# A helical minibinder against a DUF4167 domain-containing protein

A tyrosine stands near one end of the binding site on this DUF4167 domain-containing protein from Pseudolysobacter antarcticus. From it, a strip of leucines runs along a helix, bordered by histidines and broken by a glycine. The effects described here come from computed structures and are plausible predictions that no measurement has checked.

Target sequence: MKSSNKVDAQRASTAQHKELDELSHVQYHEKAVEHHKQAANQHAEAAKYYGEGDDAKAAYHAHLATGYGLLAKLHAYEANMHFSKKHSASHH

Starting binder, 66 residues: MNLRELLEIVEGNRDSLVGHTASYVQQYRKDPGDFDEEEYIKGLAKMIEISDEMRELIDKIKEALQ

This is the structural model for those sequences.
């Protein structure tokens, strides 16, 4: 028997407090995924331009890749801070 | 690496990116014929986008640190 009720497990009447917290965690990780993808793309461009001998363009893309990587780290810290505050207030 | 060290690195990277953006604008103004205009606009947009998001996240994190 196949089940497709994964979405339904969310329960429409779940406490709004918990739903809002879960959305925040989902959003933090979705942003981290987006920034890791952006960093990977910029690294690929940097590698391409280094291979072509255009060091100036390569350095530019490497700088963007570093920036996106730092953004991903910031989102991870933001998620950790949110998790810590929730657990301090709620769980003991 | 602790969070204060990470924020310092991010602020440094953002300062460098802002300087790179300003330099990029000056290079375009000096000789626009040396640039593919579409690439120039996309490059500016990416630099600005990263810088703005860094500022937003830095502010959020500093506020949360209290």

The binder lays two helices along this strip. The first runs from target Y77 past L70 to H63, and the second returns from target Y60 over L64, G67 and L71 to M81. Every swap is in the binder, and each variant is compared with the running best, initially the starting design.

## L6A, S16A and E53V

Together, L6A, S16A and E53V are predicted to weaken binding. Binder L6 rests against target K73 and Y77, S16 grazes target H63, and E53 hydrogen-bonds to target H35 and H75. Alanine offers less surface than leucine, and valine cannot make those bonds. Either might matter, but the variant has no reliable pose to check.

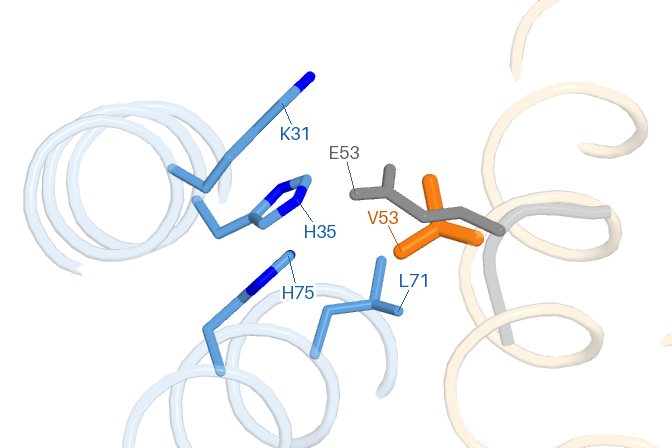
E53V overlaid on the earlier pose near target H35, L71 and H75, with the old side chain gray, the new one orange and target residues blue. In every panel, a dashed line is a polar contact in that particular model; the discussion ignores those that don't recur across predictions.

## L6W and I9F

The pair L6W and I9F gives a predicted loss. Both put rings on the first helix, where binder L6 meets target K73 and Y77 and binder I9 meets target L70. Crowding is conceivable, though the new side chains cannot be placed with confidence.

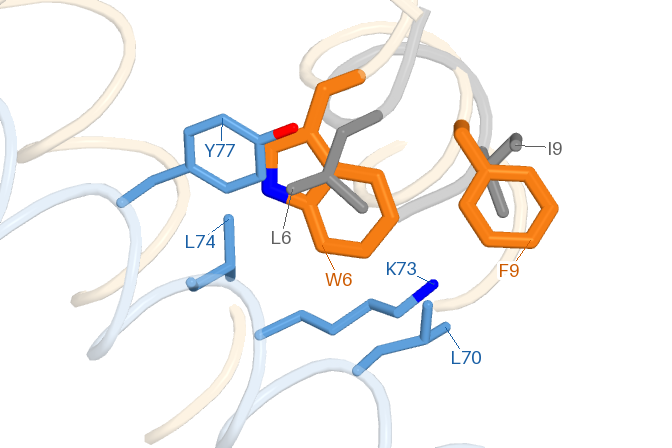
L6W and I9F overlaid on the earlier pose beside target L70, K73, L74 and Y77.

## L3M and A64L

Combining L3M with A64L is predicted to be harmless but no improvement. Binder L3 lies against target Y77, while binder A64 only brushes target M81. Both positions stay hydrophobic, and the pose is too uncertain to show whether the longer leucine finds anything new.

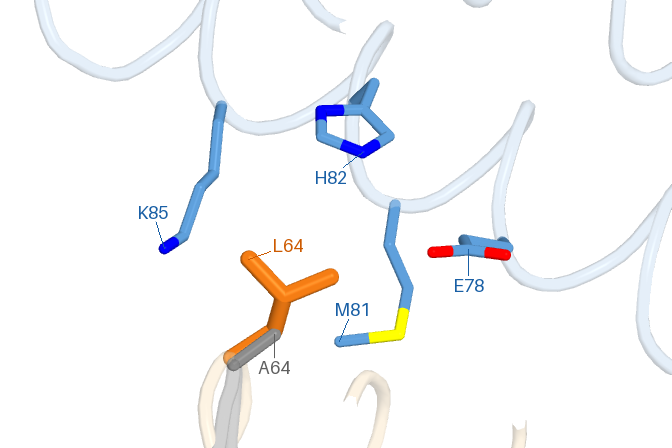
A64L near target E78, M81, H82 and K85.

## L3A and E53A

With L3A and E53A, predicted binding is about unchanged. Binder A3 still touches target Y77, and A53 keeps target L71 while giving up the bonds to both histidines. The binder shifts, bringing its H20 against target H63 and its Y24 against target Y60, which may compensate. The running best stays.

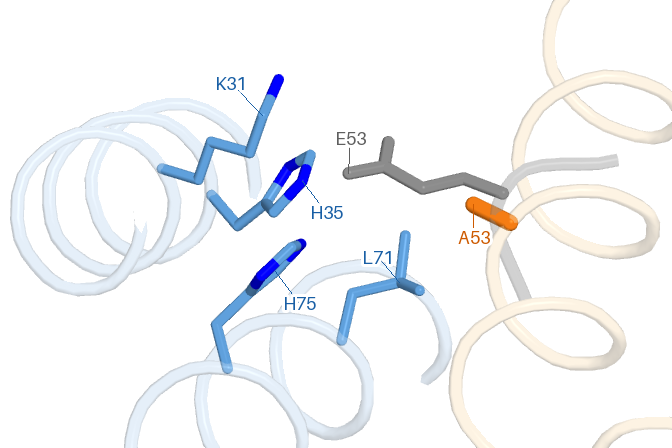
E53A beside target K31, H35, L71 and H75.

## I9F, N13H and M54V

The variant carrying I9F, N13H and M54V is predicted to bind more weakly. All three original residues touch target L70, and M54 also covers target G67 and L71. A short, branched valine may not reach as far, but without a trustworthy pose no swap can be singled out.

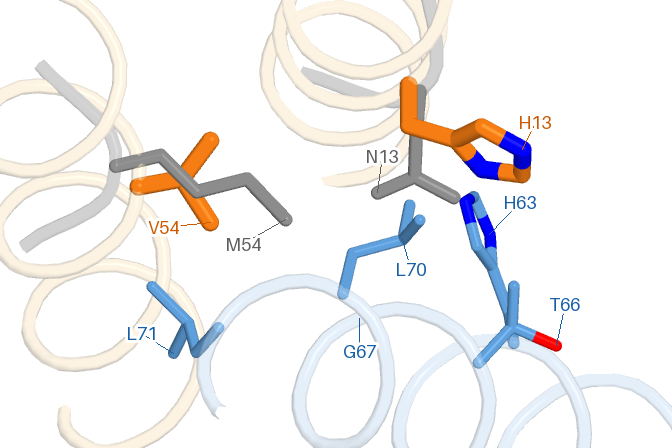
N13H and M54V overlaid on the earlier pose near target H63, G67, L70 and L71.

## K60Y

On its own, K60Y is predicted to be harmful. Binder K60 forms a salt bridge with target E78, which a neutral tyrosine cannot reproduce. The variant's placement is uncertain, so the lost charge and the added ring cannot be told apart as causes.

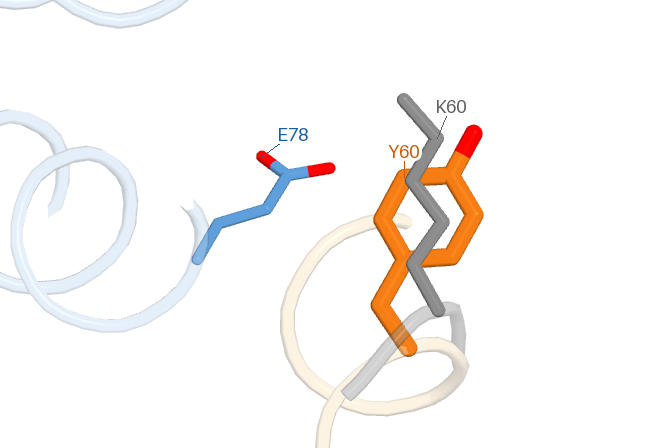
K60Y overlaid on the earlier pose next to target E78.

## V10L, K46R and L57M

A predicted loss follows from V10L, K46R and L57M. Binder V10 sits on target L70 and L74, K46 on target L64, and L57 on target L74 and H75. Each swap keeps its chemical class while changing shape. That hints at a sensitivity to fit, although no dependable pose emerges.

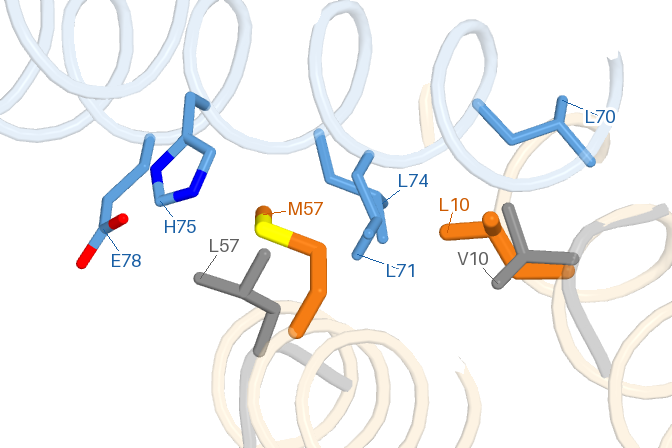
L57M and V10L overlaid on the earlier pose along target L70, L71, L74 and H75.

## S16Y, L57M and K60N

The set S16Y, L57M and K60N is predicted to weaken binding. It puts a large ring near target H63, makes the side chain over target L74 more flexible and removes the charge paired with target E78. The new contacts are unresolved, so the cause stays open.

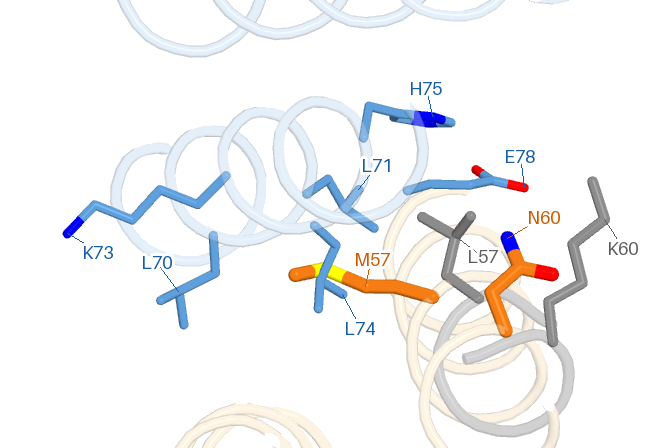
L57M and K60N overlaid on the earlier pose near target L74, H75 and E78.

## M47N, E53I and M54F

With M47N, E53I and M54F, the binder is predicted to bind more weakly. Its methionines cover target Y60 and the patch around target G67, and its E53 bonds to the histidines. A short amide and a rigid ring may fit less well than pliable methionines, but there is no firm pose to test that.

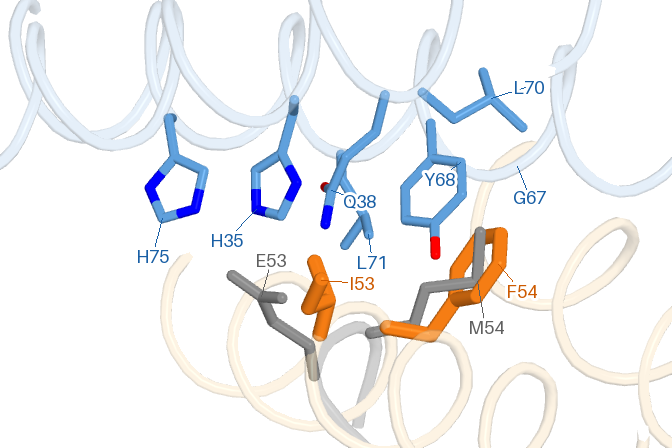
M54F and E53I overlaid on the earlier pose among target H35, G67, L70, L71 and H75.

## I61E

Swapping I61E makes little predicted difference and is not kept. Binder I61 leans on target M81 at the end of the site. Tolerance of a charge suggests that this contact contributes little, though the glutamate's position is in doubt.

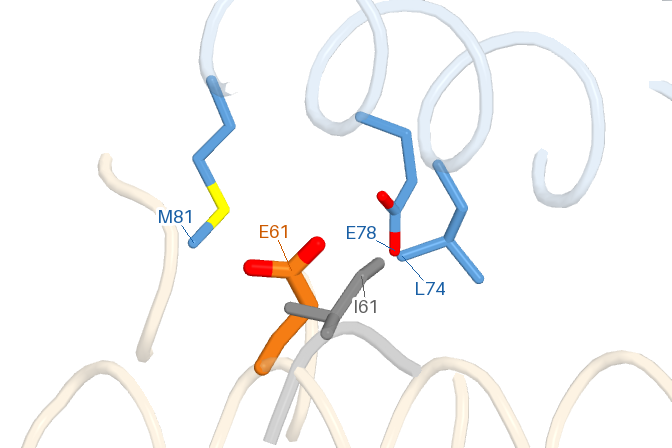
I61E near target L74, E78 and M81.

## L3Y and E53L

Pairing L3Y with E53L is predicted to be harmful. Tyrosine adds bulk beside target Y77, and leucine cannot bond to target H35 and H75. Alanines at both positions are tolerated together, so size may matter more than the missing bonds. No convincing pose is available to settle it.

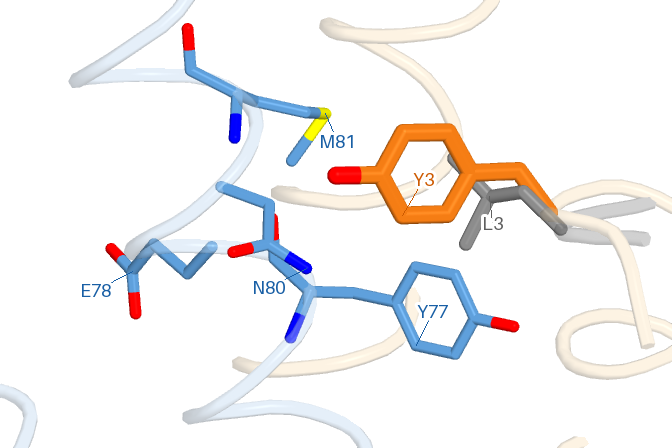
L3Y overlaid on the earlier pose beside target Y77, E78, N80 and M81.

## S16G and K60E

Together, S16G and K60E yield a predicted gain and become the running best. The contacts do not explain it: binder G16 skims target H63 just as serine does, and E60 replaces a salt bridge with a like charge near target E78. The pose shifts, so the benefit may lie in how the whole binder sits.

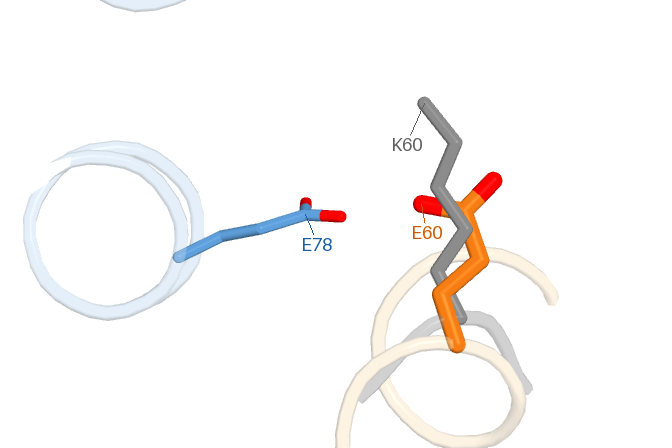
K60E next to target E78.

## L17F

The single swap L17F is predicted to bind far more tightly and is carried forward. Leucine contacts target H63, whereas phenylalanine spans both H63 and G67. Glycine has no side chain and leaves a hollow on a helix, which the ring probably fills. The binder also resettles, its L3 moving from target Y77 to M81 and its L6 leaving target K73 and L74 for Y77.

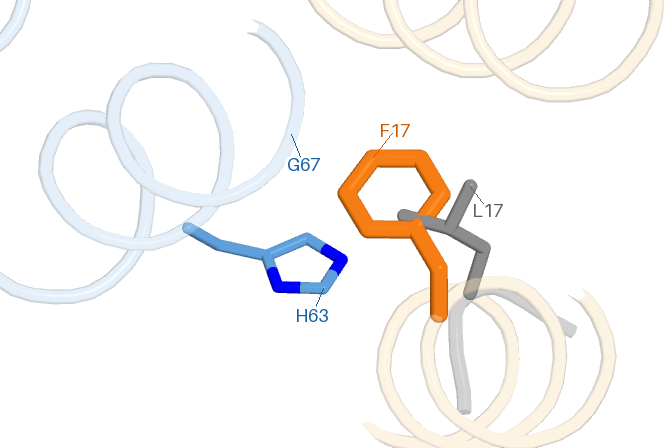
L17F against target H63 and G67, with the old binder overlaid on the new pose.

## G43I

By itself, G43I brings a large predicted loss. Glycine scarcely touches target Y60 and L64, and isoleucine presses on both, while binder K46 gains target L64. However, binder Y24 loses target A59 and H63, and binder F35 loses target K57. The added bulk may pry those neighbors away.

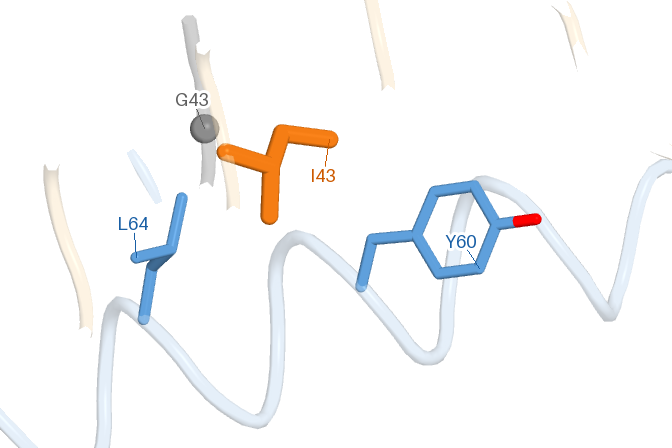
G43I against target Y60 and L64.

## Y24Q, G43I and E60K

The combination of Y24Q, G43I and E60K is predicted to strengthen binding and becomes the running best. Binder Y24 lies on target A59 and H63; glutamine instead hydrogen-bonds to the A59 backbone and packs against target Y60 and H63. Binder I43 now reaches target H61 as well as Y60 and L64. Restoring binder K60 recovers the salt bridge to target E78 and adds a hydrogen bond to target Y28.

The same isoleucine thus fares very differently in new company. The slimmer glutamine may make room for it, but that effect cannot be separated from the restored charge.

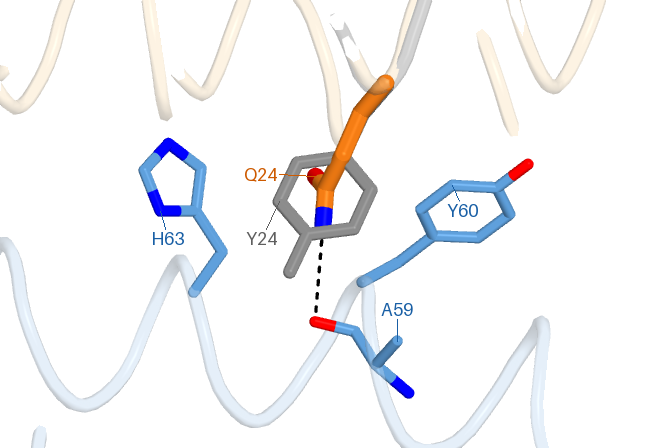
Y24Q beside target A59, Y60 and H63.

## L3M, I9E and D15A

Introducing L3M, I9E and D15A is predicted to weaken binding greatly. Binder position 3 moves from target M81 to Y77, E9 brings a charge against target L70, and position 15 makes no lasting contact either way. In the shifted pose, binder F17 loses target G67 and its backbone bond to target H63, a plausible source of the loss.

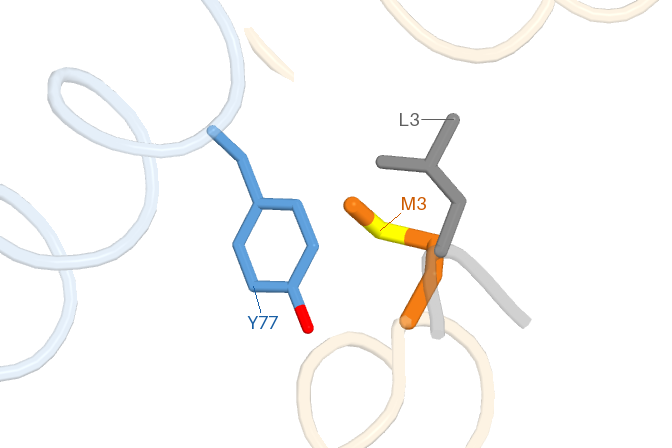
L3M near target Y77, with the old binder overlaid on the new pose.

## M1F, L6I and L57R

The swaps M1F, L6I and L57R produce a large predicted loss. Binder R57 keeps target L74, adds H75 and forms a salt bridge with E78. Meanwhile binder position 1 trades target Y77 for K73, and position 6 trades target M81 for L74. As the pose moves, binder L3 loses target M81 and binder V10 loses target L74, apparently more than the new contacts repay.

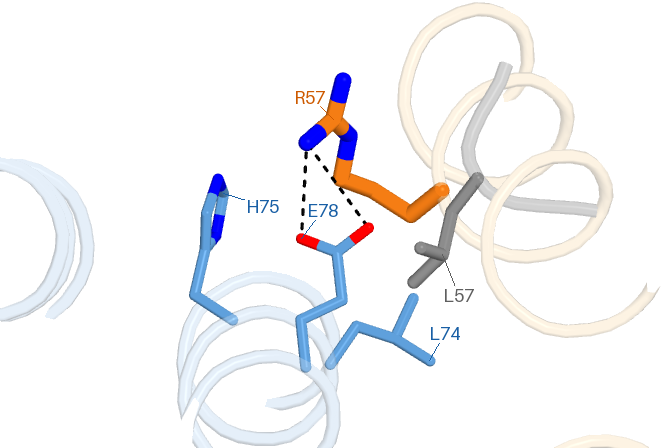
L57R among target L74, H75 and E78.

## L3A, H20N and Y40Q

With L3A, H20N and Y40Q, the design is predicted to bind much more weakly. Binder A3 falls short of target M81. Binder N20 still touches target H63, and Q40 retains target Y60 and adds a hydrogen bond to it, but binder Q24 loses its bond to target A59. Small amides may cover these target rings less well than the rings they replace.

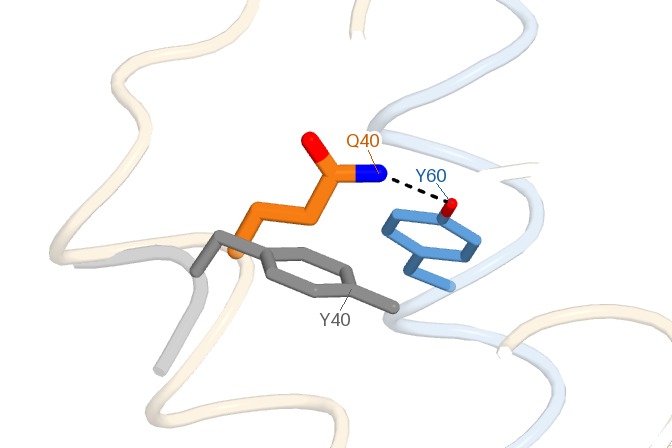
Y40Q beside target Y60.

## Y28F and E53N

Making Y28F and E53N is predicted to be harmful. Binder position 28 only skirts target Y60 with either ring. Binder N53 keeps target L71 but loses the bonds to target H35 and H75. Those bonds may matter more in this pose than in the starting one, though the missing tyrosine hydroxyl could also contribute.

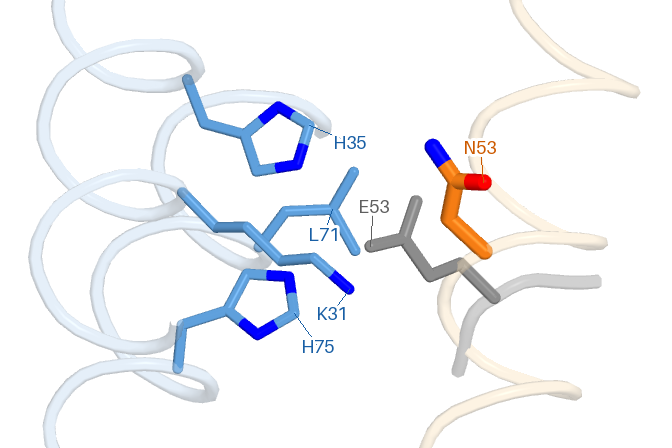
E53N beside target K31, H35, L71 and H75.

## What this target wants from a binder

The best design overall carries S16G, L17F, Y24Q and G43I, with binder K60 restored. Its modelled interface is confident, and it is predicted to bind far more tightly than the start.

Final sequence: MNLRELLEIVEGNRDGFVGHTASQVQQYRKDPGDFDEEEYIKILAKMIEISDEMRELIDKIKEALQ

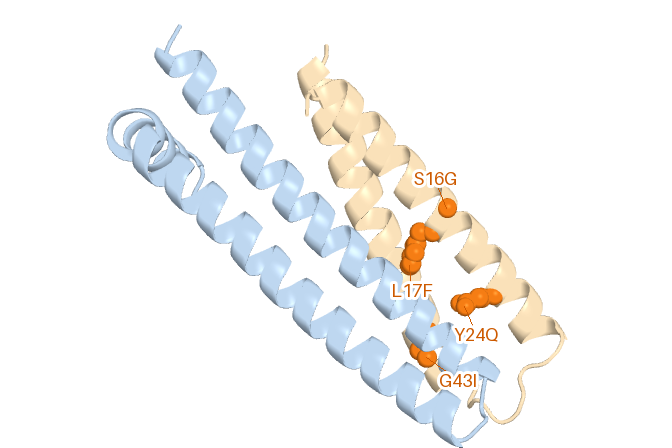
The final complex, with the target pale blue, the binder pale orange and side chains that differ from the start as orange spheres.

The predictions most clearly favor an aromatic ring at binder position 17, spanning target H63 and G67. Around target Y60, they favor binder Q24 and I43 in a design that also has K60, with binder H20, Y40 and M47 retained nearby. Hydrophobic side chains at binder 10, 50, 54 and 57 cover the target's leucine strip, while binder L3 and L6 cover the M81 end. At the polar margin, the favored design pairs binder E53 with target H35 and H75, and binder K60 with target E78, although neither pairing is indispensable in every background.

The predictions argue against adding bulk at binder 43 alone and against tyrosine at binder 60. More tentatively, since the swaps come in groups, they disfavor replacing binder L6, I9, M54 or L57, or trading the rings at binder 20 and 40 for amides. A new local contact appears to be worth little here if the rest of the binder slips to make it.